# Mutating a minibinder against a Bacillaceae transposase family protein

The binder covers a surface made mostly of β-strands on a transposase family protein from Bacillaceae. Aliphatic and aromatic side chains line this surface, with histidines and a few charged residues among them. All structures and binding outcomes here come from computation rather than measurement.

Target sequence: MRETLKQLDSRLNVVYIIHHSQLLELVVFLESKSSKCPECNDYTSKRHSAYMRKIFDLPFQNKAVILHVKSYKWFCENDTCKRKIFTERLPWIDCHRRTKRLEEALRTIVFSTSAVQAEHVCRSLKMPVSHDTLLRLVYRTSLLRRESPFHRYR

Starting binder sequence: QSLRERVIEALEEVAEHHPLVGQDDIERVAREHVHNENLSEEEQKRVILEAQMQLLLEQDEIEERRRRQQ

This is the structural model for those sequences.
Amino acid sequence: MRETLKQLDSRLNVVYIIHHSQLLELVVFLESKSSKCPECNDYTSKRHSAYMRKIFDLPFQNKAVILHVKSYKWFCENDTCKRKIFTERLPWIDCHRRTKRLEEALRTIVFSTSAVQAEHVCRSLKMPVSHDTLLRLVYRTSLLRRESPFHRYR
Amino acid sequence: QSLRERVIEALEEVAEHHPLVGQDDIERVAREHVHNENLSEEEQKRVILEAQMQLLLEQDEIEERRRRQQ
């Protein structure tokens, strides 16, 4: 498991692992001493606060994976910048609480099959997506293929 | 004081006096506090997970206090 996390970000450290029958939960943190403001691009080392992010990742050994990631908010120290506080941006996290690698796998499944089969595949592979999330992915895919999800029979 | 708060407080005490606290030590201390609370195994895991996340969030403050005492 630790090697799989290093592929996401080499700064990730695993603090705690909980094993469930169909789920693996990890508590992880990032070794970061500075962060770059997204508005002005200046670096800061002044942390504002810490918080936990719940991030779904690709399954591991037939278990769904949840990462609980300690992340920081930072002060922007540039007095000319409008941004006062910003969140650490991690390039491997999608803004919808999934890793980008999980998001890509989900999109691939949705593009490759019907909505009914996509749901079956995700469940079988232990990809913990909400029913609403899957429906939104199917809807966006149907728009790209110019098909309505409500007209697919299966 | 809630069970979750008692577990967190116990883990903070261990962390304050031990700079290198491993997962097994955290698990042992937390299990000692949840053992008699008539909780299922999954409920115990939830309490421990939440305490661990809280301890991790407090890590910087705990380390700062430890440095001042040295």

The starting design is a helical protein of 70 residues that meets the target mainly through its third helix. Each step makes one mutation in the baseline, the best design so far.

## The middle of helix 3

Step 1 puts asparagine in place of the binder's Gln52, and the model says the interface stays intact. Both amides rest against the target's Tyr16, so glutamine's extra length seems unnecessary.

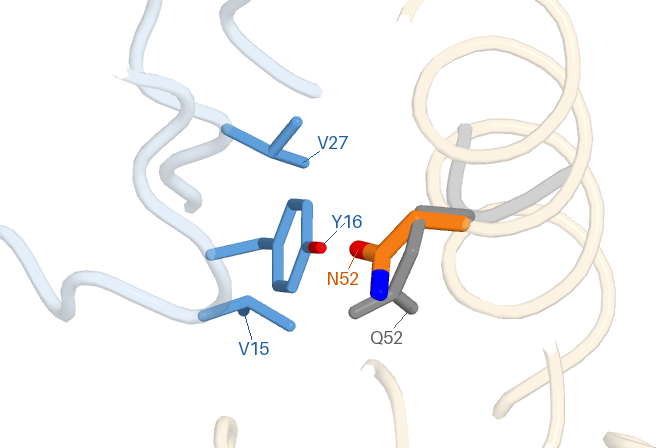
Asparagine in place of Gln52 near the target's Val15, Tyr16 and Val27, with the old side chain gray, the new one orange and target residues blue. In every panel, a dashed line is a polar contact in that particular model; some don't hold up in repeat predictions, and the text doesn't count them.

In step 2, with phenylalanine in place of Met53, the complex is predicted to form far less readily. Methionine lies against the target's Val27, Met52 and His68, whereas the variant cannot be placed with confidence. A rigid ring may not fit where a flexible chain does.

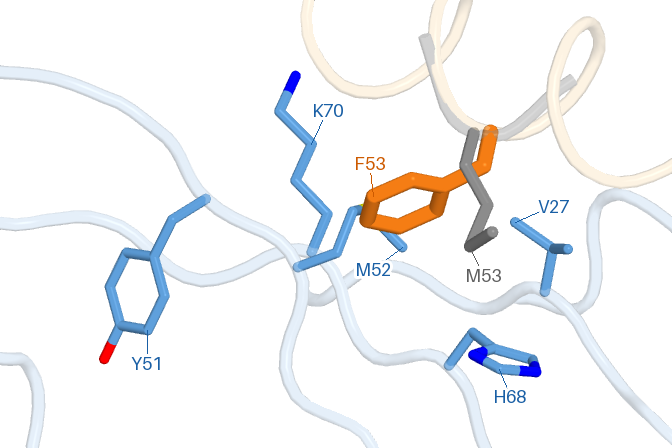
Phenylalanine in place of Met53, overlaid on the earlier pose, with the target's Val27, Met52 and His68.

Step 3 tries methionine in place of Gln59, and predicted affinity comes out ahead. Glutamine only grazes the target's Lys70, and methionine finds no lasting partner, so direct contacts do not explain the gain. Elsewhere, the binder's Asp60 settles against target Tyr72, its Gln23 shifts from target Tyr16 to Val15, and its Glu27 loses a hydrogen bond to Tyr16. Met59 joins the baseline.

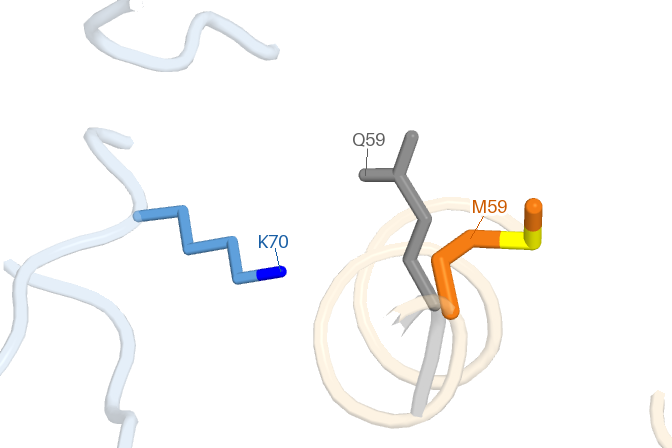
Methionine in place of Gln59, with the target's Lys70.

## Helix 1 and the length of helix 3

Step 4 compares phenylalanine in place of the binder's His17 with the baseline, and modelled binding is judged equivalent. Neither ring on helix 1 keeps contact with the target, although the binder's Leu56 now reaches target Met52.

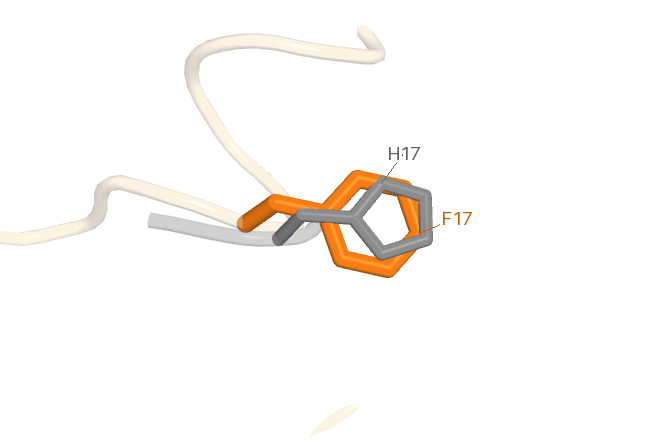
Phenylalanine in place of His17, with no target residue close enough to draw.

With arginine in place of Lys45 in step 5, predicted binding is inferior. Arginine keeps lysine's contact with the target's Ile18 and its hydrogen bond to the His19 backbone. However, target His20 loses both its contact with this position and its hydrogen bond to the binder's Glu42. The broader guanidinium group probably crowds this loop.

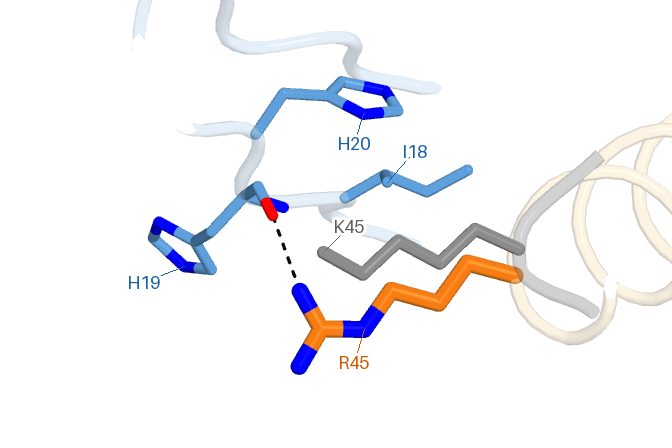
Arginine in place of Lys45, with the target's Ile18, His19 and His20.

Step 6 places phenylalanine at the binder's Leu57, and the model says the interface weakens greatly. The ring touches the same target residues as leucine, Ala50, Tyr51 and Met52, but the binder's Asp60 no longer leans on target Tyr72. The added bulk may displace this part of the helix.

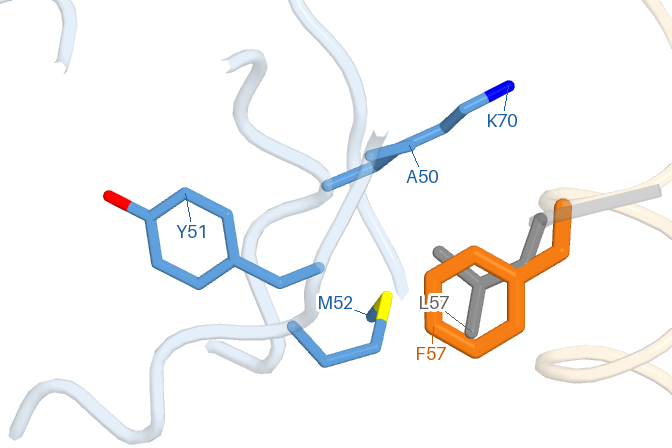
Phenylalanine in place of Leu57, with the target's Ala50, Tyr51 and Met52.

With histidine in place of Met53 in step 7, the complex is expected to form much less readily. Histidine still meets the target's Met52 and His68 and adds a hydrogen bond to the latter, but it loses Val27. New contacts from the binder's Gln23 and Leu56 do not compensate. As with phenylalanine, the ring shape is a likely problem.

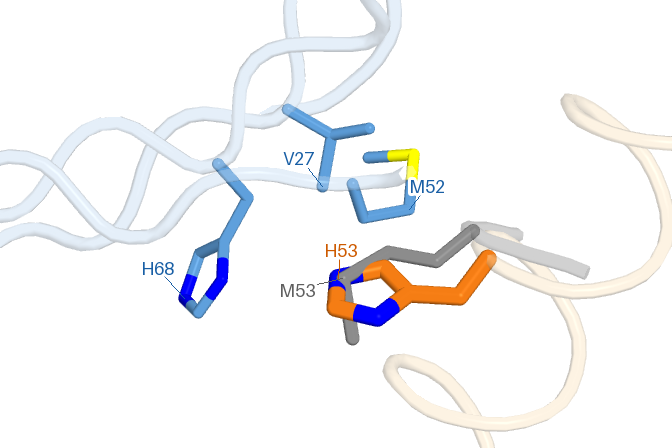
Histidine in place of Met53, with the target's Val27, Met52 and His68.

## Around the target's Tyr16 and the neighbouring strands

Step 8 tries alanine in place of Gln52, and computed affinity comes out ahead. A methyl group is enough to touch the target's Tyr16. The binder's Gln23 moves from resting on target Val15 to lying against Tyr16, with hydrogen bonds to the Val15 and Ile17 backbones. Alanine favours helices and may also let the surfaces approach more closely. Ala52 is carried forward.

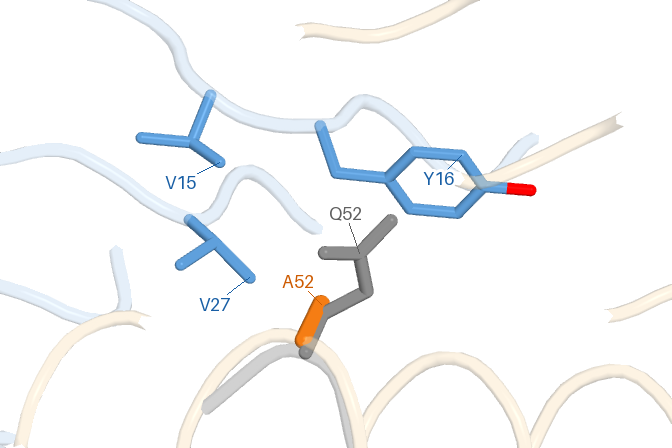
Alanine in place of Gln52, with the target's Val15, Tyr16 and Val27.

For glutamine in place of Met53 in step 9, predicted binding is judged equivalent. Glutamine preserves the contacts with the target's Val27, Met52 and His68, though the binder's Ala52 slips off Tyr16. Being unbranched near the backbone and flexible, it resembles methionine, which suggests that shape matters more here than polarity.

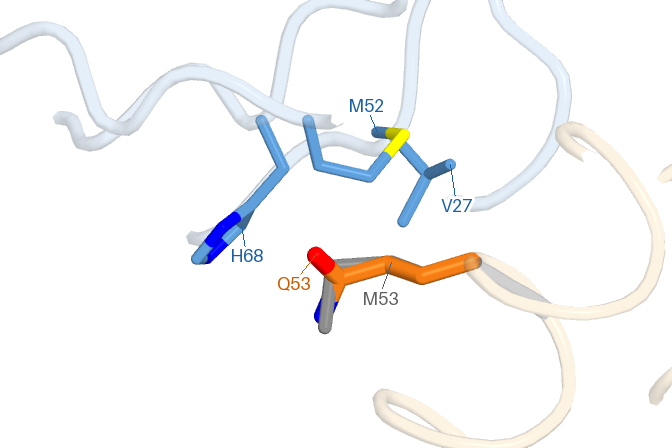
Glutamine in place of Met53, with the target's Val27, Met52 and His68.

Step 10 sets methionine in place of Gln23 on helix 2, and modelled binding is indistinguishable from the baseline's. The hydrogen bonds to the target's Val15 and Ile17 backbones disappear, while methionine lies along Tyr16 and Ile17. Nonpolar contact apparently makes up the difference.

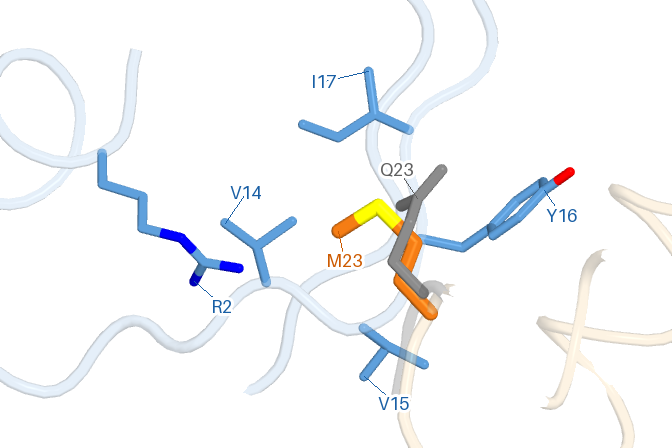
Methionine in place of Gln23, with the target's Val15, Tyr16 and Ile17.

Step 11 introduces isoleucine in place of Ala52, and the model says the interface weakens. Isoleucine reaches the target's Val27 as well as Tyr16, but the binder's Gln23 loses its backbone hydrogen bond with Val15. A β-branched side chain may hold the surfaces apart.

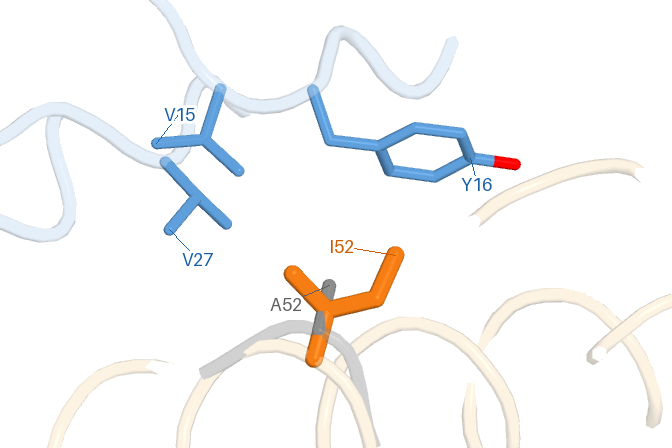
Isoleucine in place of Ala52, with the target's Val15, Tyr16 and Val27.

## The edges of the interface

With asparagine in place of Arg46 in step 12, the complex is predicted to form as readily as before. The starting design's salt bridge from this arginine to the target's Glu25 is already absent in the baseline, so there seems little to lose. Asparagine merely brushes target His20 and Glu25, and the binder's Leu49 comes off target His68.

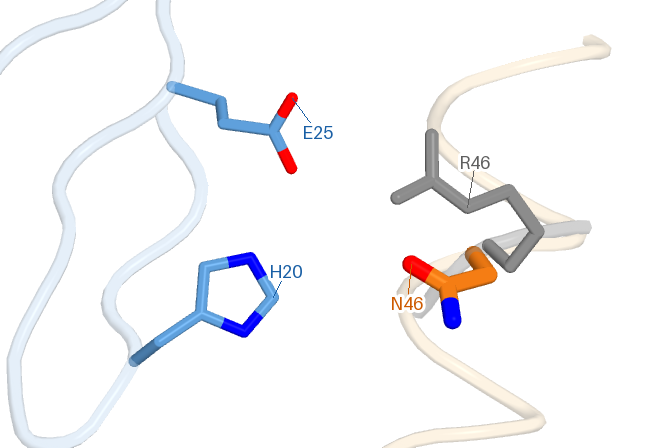
Asparagine in place of Arg46, with the target's His20 and Glu25.

Step 13 puts valine in place of Gly22, in the loop before helix 2, and predicted affinity comes out behind. Glycine's faint contact with the target's Val15 goes, along with the backbone hydrogen bond between binder Gln23 and that valine. The loop may need a conformation that glycine adopts more easily.

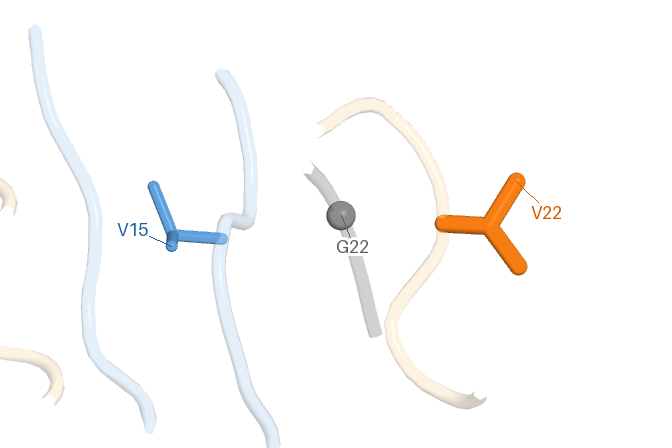
Valine in place of Gly22, with the target's Val15.

For tyrosine in place of Leu57 in step 14, modelled binding is judged worse. Tyrosine keeps the target's Ala50 and Tyr51 but misses Met52, while the binder's Leu56 gains target Val27. The penalty is smaller than with phenylalanine, yet both suggest that this spot suits a compact aliphatic group.

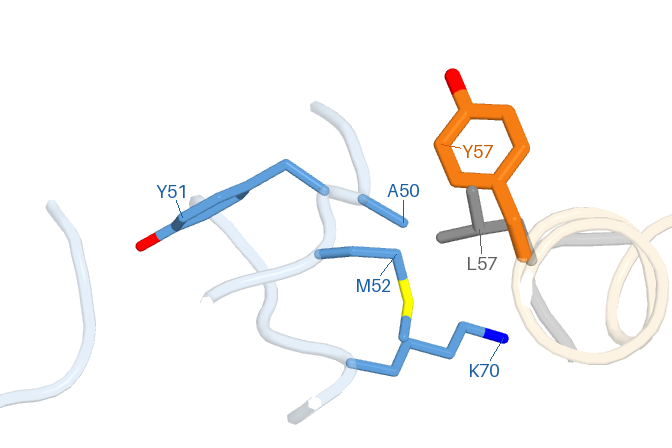
Tyrosine in place of Leu57, with the target's Ala50, Tyr51 and Met52.

## The helices and loop facing the target's Val15 and Tyr16

With methionine in place of Ile48 in step 15, predicted binding is indistinguishable from the baseline's. Either hydrophobic chain covers the target's Tyr16. The binder's Glu27, whose hydrogen bond to that tyrosine has returned in the baseline, loses it without evident cost.

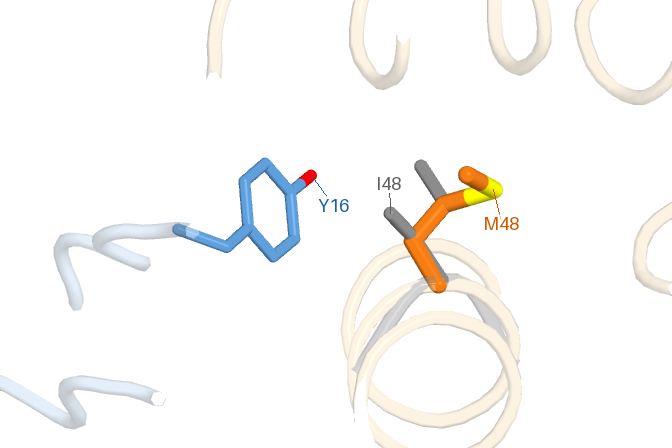
Methionine in place of Ile48, with the target's Tyr16.

Step 16 brings phenylalanine in place of Glu27, and the model says the interface weakens. The ring touches the target's Val15 and Tyr16 but cannot make glutamate's hydrogen bond. The binder's Gln23 also loses its hold on target Val15, Tyr16 and Ile17, perhaps because the ring intrudes without offering enough in return.

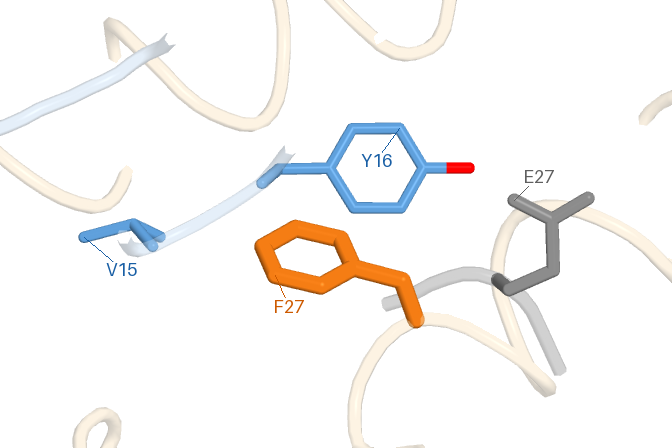
Phenylalanine in place of Glu27, with the target's Val15 and Tyr16.

With aspartate in place of Ala52 in step 17, the complex is expected to form far less readily. Aspartate makes a salt bridge with the target's Lys70, but both it and the binder's Glu27 leave Tyr16. Since neutral asparagine is tolerated here in step 1, the charge is the likely cause, being costly to bury and perhaps pulling the helix out of position.

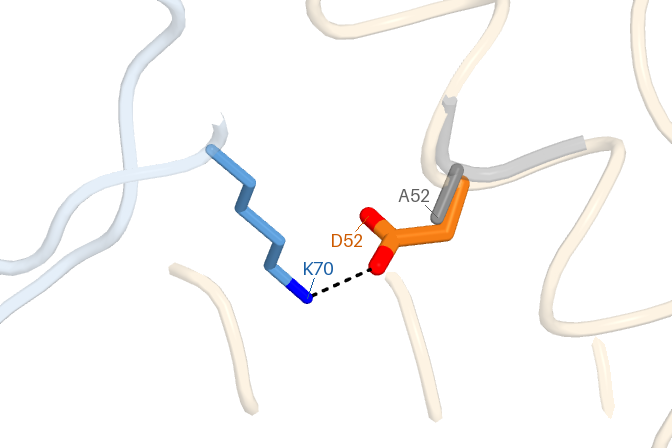
Aspartate in place of Ala52, with the target's Lys70 and the old binder overlaid on the new pose.

Step 18 tries leucine in place of the binder's His18, a loop residue, and computed affinity comes out ahead. Histidine has no stable target contact, and leucine only skims the target's Phe29. The larger change is on helix 1, where the binder's Ala10 and Glu13 meet target Tyr16 and its Val14 meets target Val15, while Gln23 releases that strand. The gain plausibly comes from this rearrangement, and Leu18 is kept.

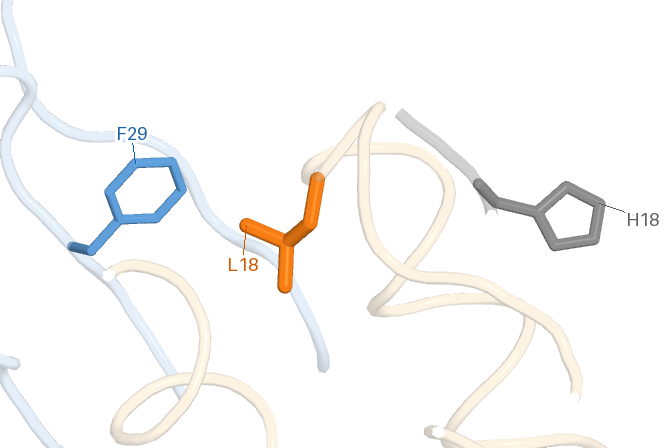
Leucine in place of His18, with the target's Phe29 and the old binder overlaid on the new pose.

## What the target wants

The best design combines Leu18, Ala52 and Met59. It is predicted to bind far better than the start, with a confidently modelled interface in which Met59 now rests on the target's Phe29.

Final binder sequence: QSLRERVIEALEEVAEHLPLVGQDDIERVAREHVHNENLSEEEQKRVILEAAMQLLLEMDEIEERRRRQQ

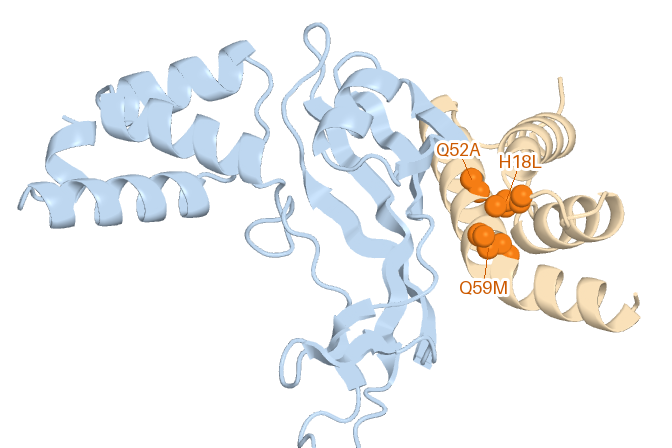
The final complex, with the target pale blue, the binder pale orange and the side chains that differ from the start as orange spheres.

The predictions favour an interface carried by helix 3. Position 53 wants a flexible chain, methionine or glutamine, against the target's Val27, Met52 and His68. Leucine suits position 57, and lysine suits position 45, working with Glu42 at the target's His20 loop. Position 52 does best with alanine, and position 48 accepts isoleucine or methionine.

The binder's Leu49 and Leu56 add nonpolar contact, and its Asp60 pairs with the target's Arg47, Lys70 and Tyr72, though none of these three binder positions is varied. With leucine at 18, helix 1 covers the target's Val15 and Tyr16.

The predictions argue against rings at binder positions 53 and 57, isoleucine or aspartate at 52, and arginine at 45. Valine at 22 and phenylalanine at 27 are also unfavourable, at least before helix 1 engages. On this surface, a new hydrogen bond or salt bridge does not appear to repay the loss of a close fit.